Engineer: The target is human Cadherin-11, and its cadherin domain reads: LAPSYIHEVQENAAAGTVVGRVHAKDPDAANSPIRYSIDRHTDLDRFFTINPEDGFIKTTKPLDREETAWLNITVFAAEIHNRHQEAKVPVAIRVLDVNDNAP

The starting minibinder reads: SNVDRRDIDILAERADRFADNVEMEDFKRSLLYDISDELLLTDDQNYIRKNLMWMRDVFEDLRDKGIAPERAQRMIDMINALLAQ

Computed backbone of the complex, before any changes:
């Protein structure tokens, strides 16, 4: 699995704004596809959601940099029916001020 | 061929309550929450139907493992009704 990811998102971006993507390779070519989910213990306020099929992370609501400048979430990648332990992917998300444009 | 928005919203709420109140693996609990959020954020009927089928897969696995199987079956029945729309 890939190491940790670092992504950025503008504060006040509308709900549904794409933040980034994680990708987990299926080492076993198992019978069931990999599904992604965000460990809710790492995003208690539910600022983010993830497409279970393709791993794209997006916002659920606007973010306020003064409340949350950095968010550190964990993404699970696993098969629904498989007994194999899930992969855990750390993702850091920096909330940019309106004046903090990336170069 | 569209799943009714009101029915989707009710399902998402009930899935959240299931995930809040039933002991299960963290991955499956988190997946139910993420599917619920995806359902509330999209108007794309194809994507809605995919998420309904993924949610049903989770409840079927929970039922088959004996995790709140009667409640899981009620969720499966509700999802099947929505997919039949």
């Amino acid at each position: 699995l890939a190491p940790s990811y670092i992504h950025e998102v503008q504060e006040n971006a509308a709900a549904g704004t794409v933040v980034g993507r994680v990708h987990a390779k299926d080492p076993d070519a198992a019978n069931s596809p990999i599904r992604y989910s965000i460990d809710r213990h790492t995003d208690l306020d539910r600022f983010f959601t993830i497409n279970p099929e393709d791993g794209f992370i997006k916002t659920t609501k606007p973010l306020d940099r003064e409340e949350t400048a950095w968010l550190n979430i964990t993404v699970f990648a696993a098969e629904i029916h498989n007994r194999h332990q899930e992969a855990k992917v750390p993702v850091a998300i920096r909330v940019l001020d309106v004046n903090d444009n990336a170069p | 061929s569209n799943v009714d928005r009101r029915d989707i919203d009710i399902l998402a709420e009930r899935a959240d309550r299931f995930a809040d109140n039933v002991e299960m693996e963290d991955f499956k609990r988190s997946l139910l929450y993420d599917i619920s959020d995806e359902l509330l954020l999209t108007d794309d009927q194809n994507y809605i139907r995919k998420n309904l089928m993924w949610m049903r897969d989770v409840f079927e696995d929970l039922r088959d493992k004996g995790i709140a199987p009667e409640r899981a079956q009620r969720m499966i029945d509700m999802i099947n009704a929505l997919l039949a729309q």

Analyst: Every structure and outcome here comes from a computer prediction, with nothing measured in an assay.

Engineer: The first variant is L40K, in the binder's second helix, where the leucine has no steady target contact. How does it fare?

Analyst: Predicted affinity is lower. The lysine puts a positive charge near the target's R46, so repulsion is a likely cause. The starting design remains the parent, the running best on which each variant is built.

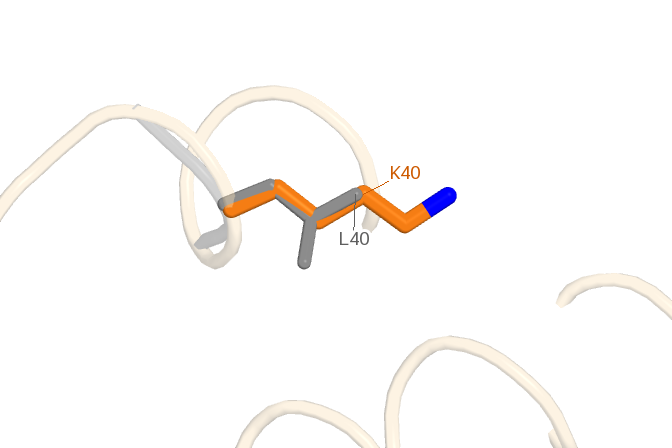
L40K, with no target residue near enough to draw; close-ups show the old side chain in gray, the new one in orange and target residues in blue. Here and below, any dashes link polar atoms that lie close in one sampled model; the discussion ignores those that don't recur across predictions.

Engineer: What about Y47M, in the third helix? The tyrosine hydrogen-bonds to the target's N51 and rests against it.

Analyst: Computed binding goes down. Methionine only grazes that asparagine, and binder E38 loses its hydrogen bond to target T49. Binder W54 trades target R35 for N51, and binder L41 reaches target A15. Those new contacts apparently cannot replace a ring that both packs and offers a hydroxyl.

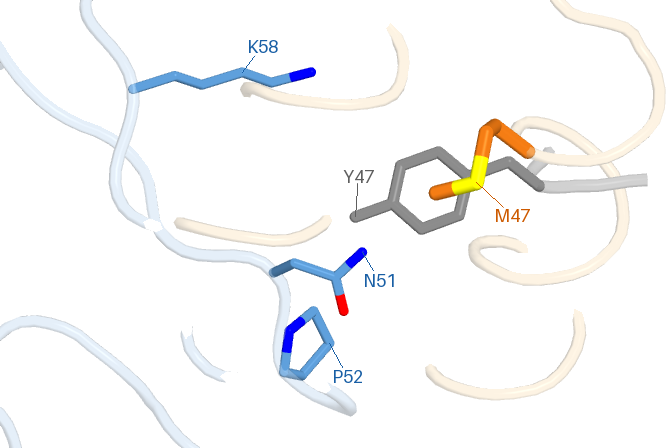
Y47M with target N51, P52 and K58.

Engineer: I67V shortens a binder loop residue that makes no lasting contact with the target. Does it matter?

Analyst: It is expected to hurt. Valine makes no lasting contact either, so the interface offers no explanation.

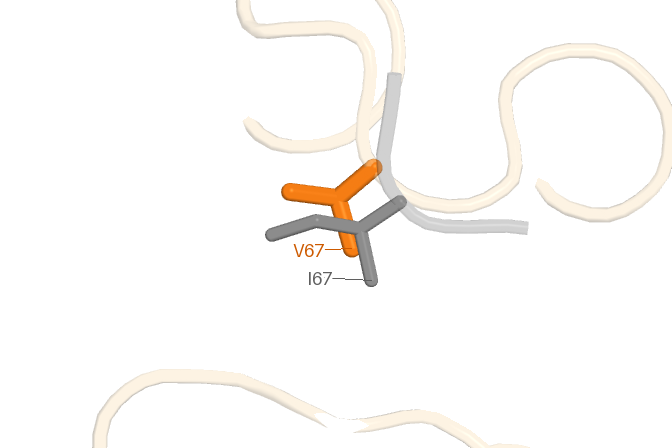
I67V, with no target residue close enough to show.

Engineer: In the second helix, binder F27 lies against target R35, F76 and A78. What does F27I do?

Analyst: Predicted affinity is much lower, and the binder can no longer be placed reliably on the target. Isoleucine is hydrophobic too, but its shorter, branched shape may cover this patch less well than a flat ring.

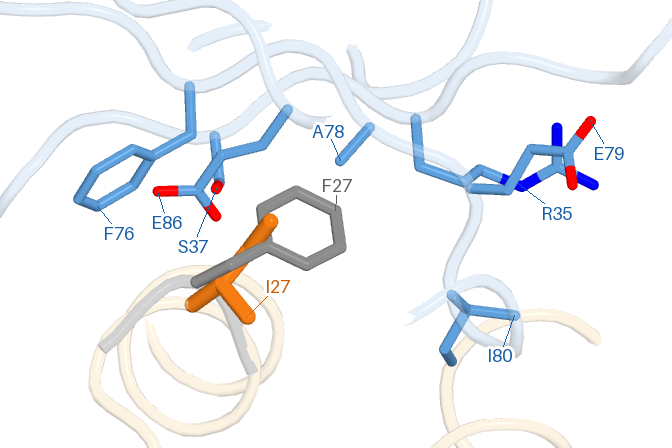
F27I among target R35, S37, F76, A78, E79, I80 and E86.

Engineer: Binder Y33, on the same helix, leans on target R40 and R46, and its backbone hydrogen-bonds to R46. How about Y33W?

Analyst: Computed binding drops sharply. Tryptophan still touches both arginines, but the backbone bond is gone, as is the bond from binder S30 to the backbone of target R40. The larger ring may nudge the helix out of hydrogen-bonding position.

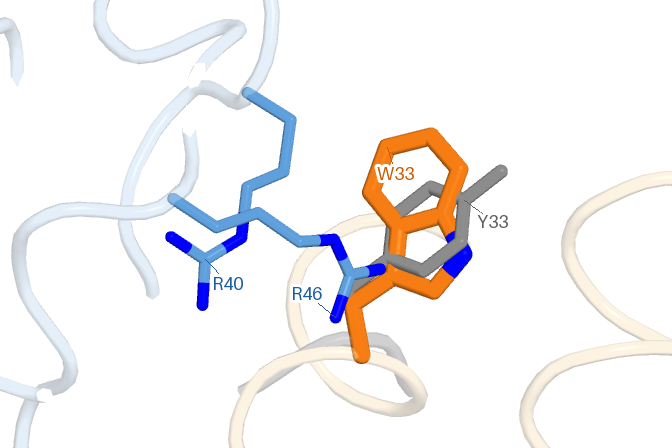
Y33W beside target R40 and R46.

Engineer: Suppose F27L, Y33F and E38D come together. Besides the two rings, that changes a second-helix glutamate that hydrogen-bonds to target T49, packs against T49 and I50, and forms a salt bridge with K58.

Analyst: The combination is expected to hurt badly. Leucine keeps target F76 and A78 but misses R35, phenylalanine keeps only R40, and aspartate merely brushes P52. Binder L31 also leaves target P52 and I80, and binder D34 loses its salt bridge to target R40. Each side chain is smaller and may fall short of its partners, though no one swap can be blamed.

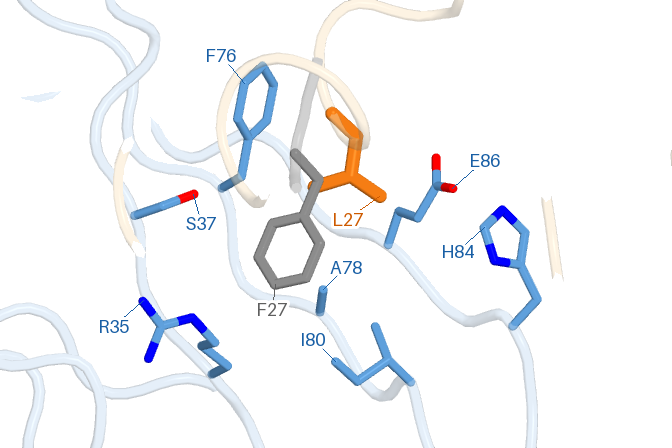
F27L with target R35, S37, F76, A78, I80, H84 and E86.

Engineer: Over in the first helix, binder D16 forms a salt bridge with target R46. What happens with D16N?

Analyst: Predicted affinity is lower. Asparagine hardly reaches the arginine, and binder D61 stops packing against target H81. Since the swap keeps the size and removes the charge, the charge is probably what counts here.

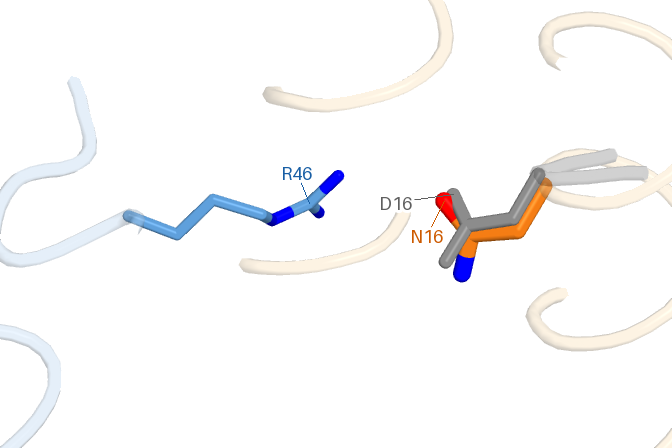
D16N near target R46.

Engineer: Binder S30, in the second helix, hydrogen-bonds to the backbone of target I38 and R40 and touches F76. And S30E?

Analyst: Computed binding goes far down, with no dependable bound arrangement. Serine fits close against the target's backbone, where a long, charged glutamate probably has no room.

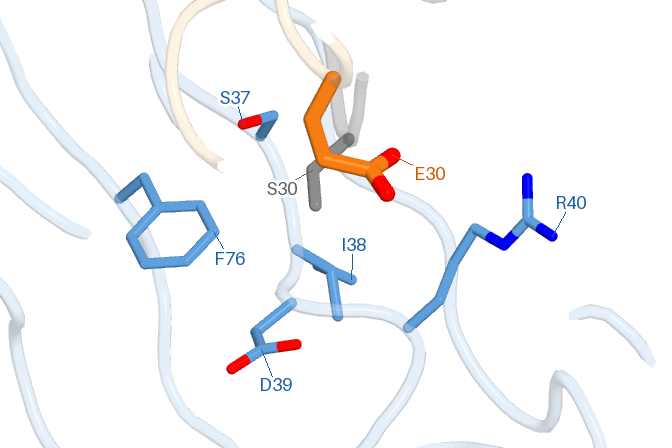
S30E with target S37, I38, D39, R40 and F76.

Engineer: Another variant combines F27M, I35V and E38M. Binder F27 covers the patch around target F76, I35 just grazes P52, and E38 holds T49 and K58. What is the result?

Analyst: Predicted affinity is far lower, and the binder's placement is uncertain. Losing a ring and a salt bridge at once could account for that, but the three swaps cannot be separated.

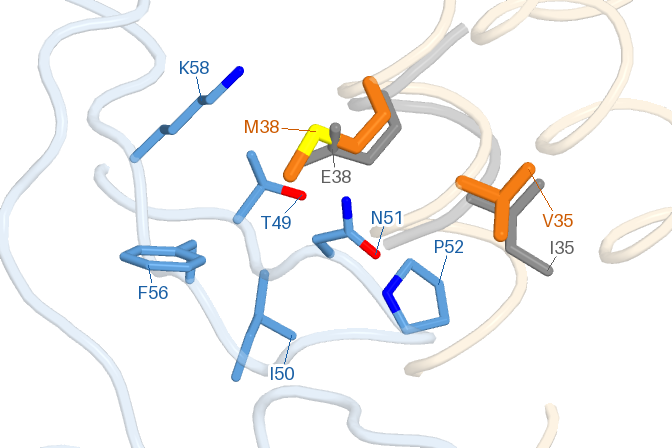
E38M and I35V with target T49, I50, N51, P52, F56 and K58.

Engineer: What if F27W puts a larger ring where the phenylalanine meets target R35, F76 and A78?

Analyst: That is expected to hurt, though less than isoleucine. Tryptophan keeps target F76 and A78, adds I80 and E86, and makes a backbone hydrogen bond to S37, while binder L31 picks up R35. However, binder K28 loses its hold on target I80, and the salt bridge from binder D16 to target R46 breaks. The extra bulk seems to win local contacts by shifting the binder at a cost elsewhere.

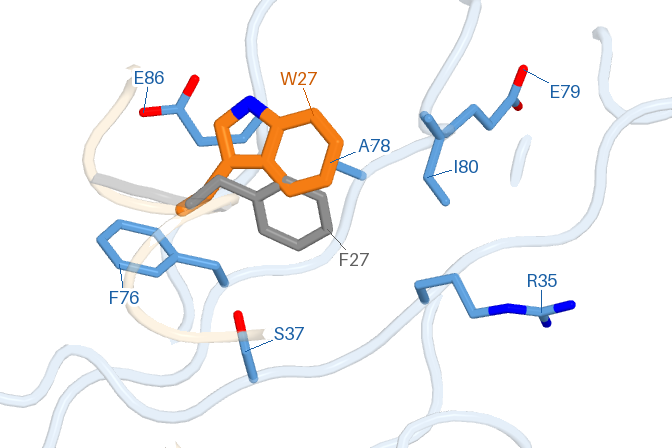
F27W among target R35, S37, F76, A78, E79, I80 and E86.

Engineer: E23P falls in the loop before the binder's second helix, where the glutamate has no steady partner on the target. Which way does it go?

Analyst: Computed binding goes up, and this variant becomes the parent. Proline has no steady partner either, but binder F27 now also touches target S37, and binder D37 settles against target T49 and T60. Proline restricts the backbone, so it may steady the loop and help seat the helix.

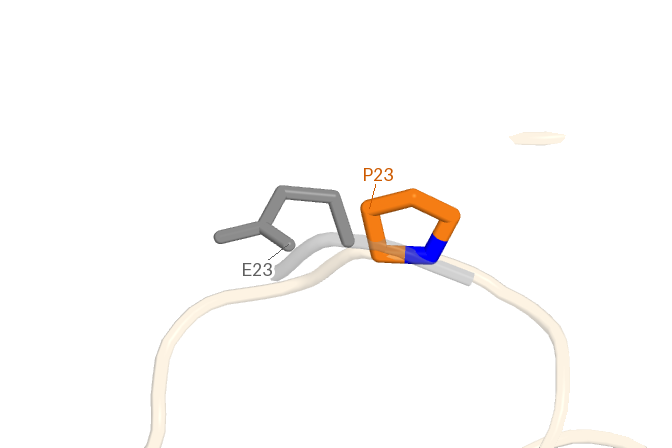
E23P, with no target residue within drawing range.

Engineer: On that parent, binder F27 contacts target R35, S37, F76 and A78. What does F27K give?

Analyst: Much lower predicted affinity, with no trustworthy placement. In this setting, a flexible, charged chain apparently cannot stand in for the ring's packing.

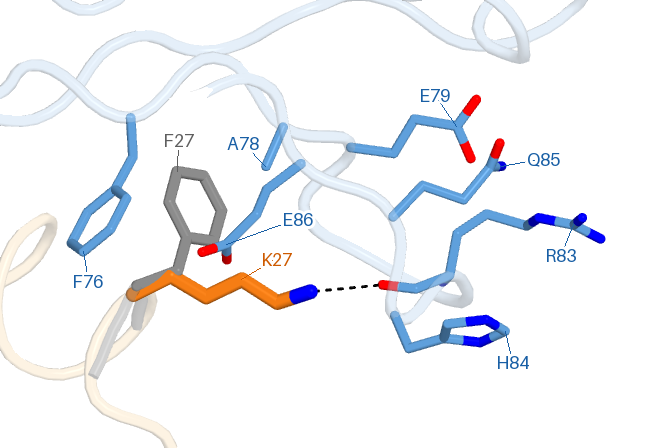
F27K with target F76, A78, E79, R83, H84, Q85 and E86.

Engineer: Y33D puts an acid where the binder's tyrosine lies against target R40 and R46. How does that turn out?

Analyst: It is expected to hurt severely, and the complex becomes uncertain. Opposite charge alone is evidently not enough. Taken with the tryptophan result, this suggests that the site depends on tyrosine's particular size and shape.

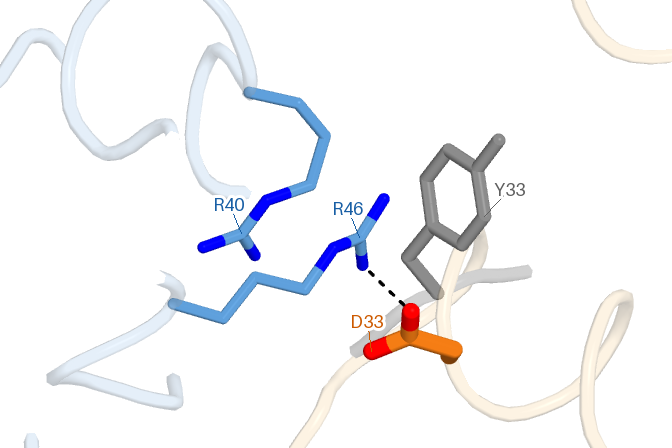
Y33D beside target R40 and R46.

Engineer: Consider V3I, F27K and N51L together. Binder V3 is in a loop with no steady target contact, F27 sits on the F76 patch, and the binder's own N51, in the third helix, barely meets target P52.

Analyst: Computed binding falls steeply. Lysine touches target F76 and hydrogen-bonds to the backbone of N82, but gives up R35, S37 and A78. Isoleucine finds no partner, and leucine still only skims P52. F27K is the likeliest cause, since it is predicted to be very costly alone. The parent still carries only E23P.

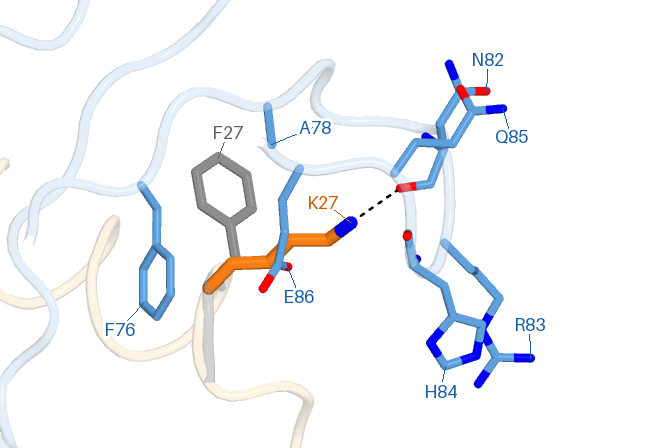
F27K with target F76, A78, N82, R83, H84, Q85 and E86.

Engineer: Back at binder Y47, which packs against and hydrogen-bonds to target N51, what about Y47R?

Analyst: Predicted affinity is far lower. Arginine loses those contacts and sits near target K58, a like charge. As with methionine, binder E38 loses its bond to target T49, and binder W54 moves from target R35 to N51. Added repulsion may explain why arginine fares worse.

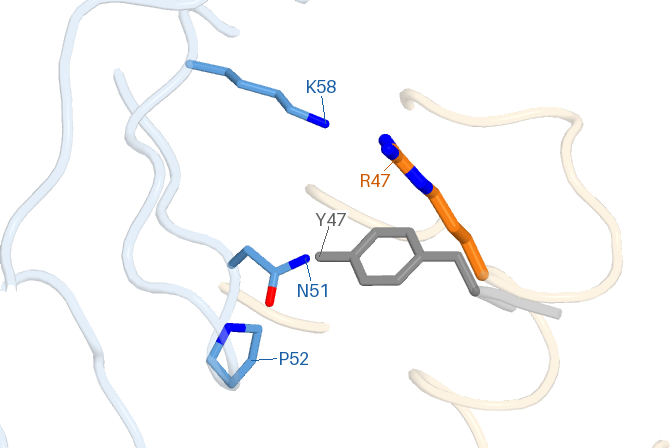
Y47R with target N51, P52 and K58.

Engineer: E38K reverses the charge of the binder glutamate that pairs with target K58 and contacts T49 and I50. What follows?

Analyst: Computed binding goes down a long way, and no reliable complex emerges. A salt bridge presumably gives way to repulsion between two lysines.

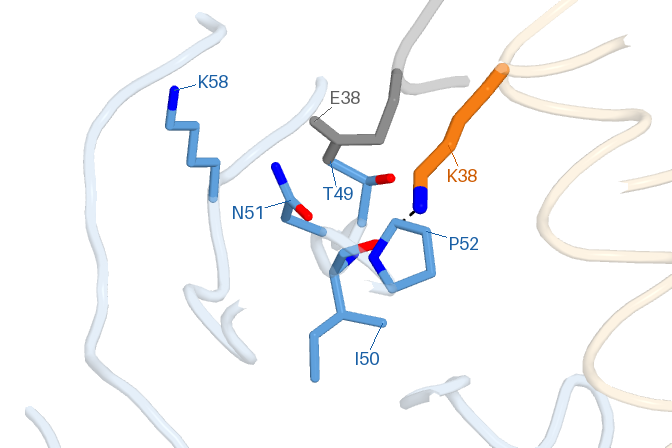
E38K with target T49, I50, N51, P52 and K58.

Engineer: Binder V58, in the third helix, rests against target I80. How does V58Y compare?

Analyst: It is expected to hurt greatly, and the binder's position is left in doubt. Tyrosine may simply be too large for the space that valine occupies.

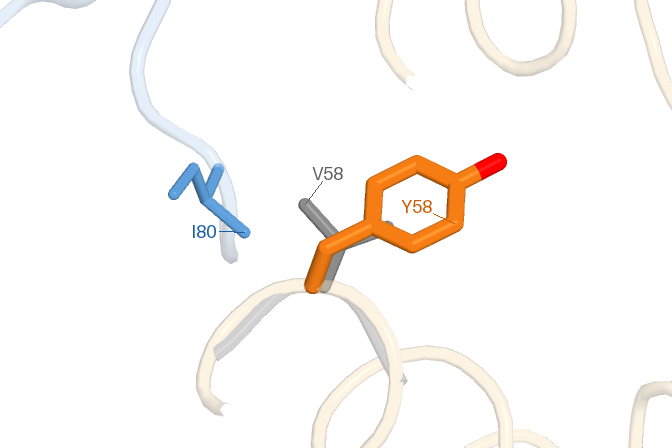
V58Y, laid onto the parent's pose, beside target I80.

Engineer: Now take F27K, D34T and N51L. Binder F27 covers the F76 patch, and binder N51 grazes target P52. Binder D34, in the second helix, packs against target S37 and I50, bonds to the backbone of I38, forms a salt bridge with R40 and bonds through its own backbone to T49.

Analyst: Predicted affinity is higher, so all three swaps join the parent. Lysine lies along target A78 and E86 and hydrogen-bonds to the backbone of E79 and N82. Threonine keeps S37, I50 and the I38 bond while giving up R40 and T49, and leucine now packs against P52. Binder L31 gains target R35, and binder L41 gains K58. In exchange, binder D26 leaves target F76, binder D37 leaves T49, and binder S30 loses its bond to the R40 backbone.

Threonine may let the helix settle so that lysine and leucine find their partners. That remains an inference, because D34T is never tested alone and the earlier variant with F27K and N51L also carries V3I.

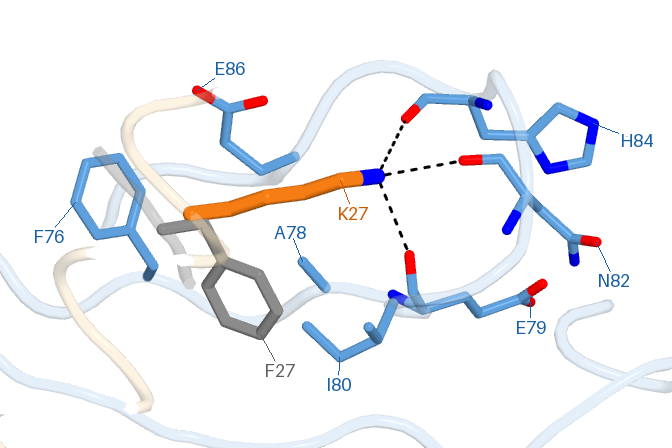
F27K with target F76, A78, E79, I80, N82, H84 and E86.

Engineer: Which design comes out best overall?

Analyst: The one with E23P, F27K, D34T and N51L. Its predicted affinity is far higher than the starting design's, and its interface is modelled with confidence.

Its sequence is: SNVDRRDIDILAERADRFADNVPMEDKKRSLLYTISDELLLTDDQNYIRKLLMWMRDVFEDLRDKGIAPERAQRMIDMINALLAQ

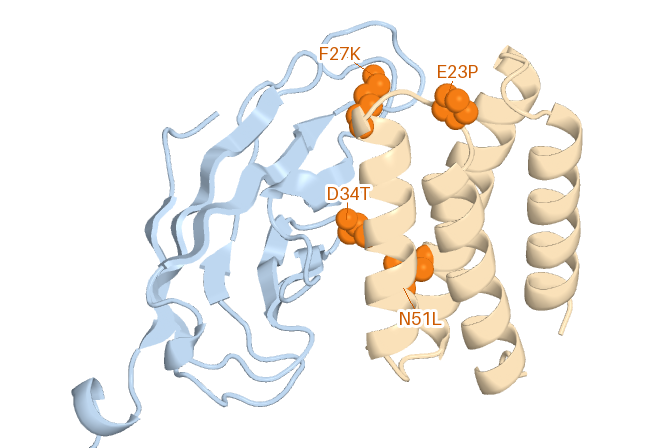
The whole final complex, with the target pale blue, the binder pale orange and the side chains that differ from the start as orange spheres.

Engineer: So what does this target want from a binder?

Analyst: The predictions favor a second helix lying close along the target's strands, with a small serine at binder position 30 and tyrosine at 33 against target R40 and R46. They favor acids at binder 16 and 38, facing target R46 and K58. In the third helix, tyrosine at 47 suits target N51, and a compact valine does better than tyrosine at 58. Proline is favored at 23, in the loop.

Binder position 27 depends on its surroundings. Phenylalanine beats every single replacement tried, while lysine reaching for the target's backbone is favored only alongside threonine at 34 and leucine at 51. The predictions argue against positive charges at binder 38, 40 and 47, near target K58 or R46, and against added bulk at 30, 33 and 58.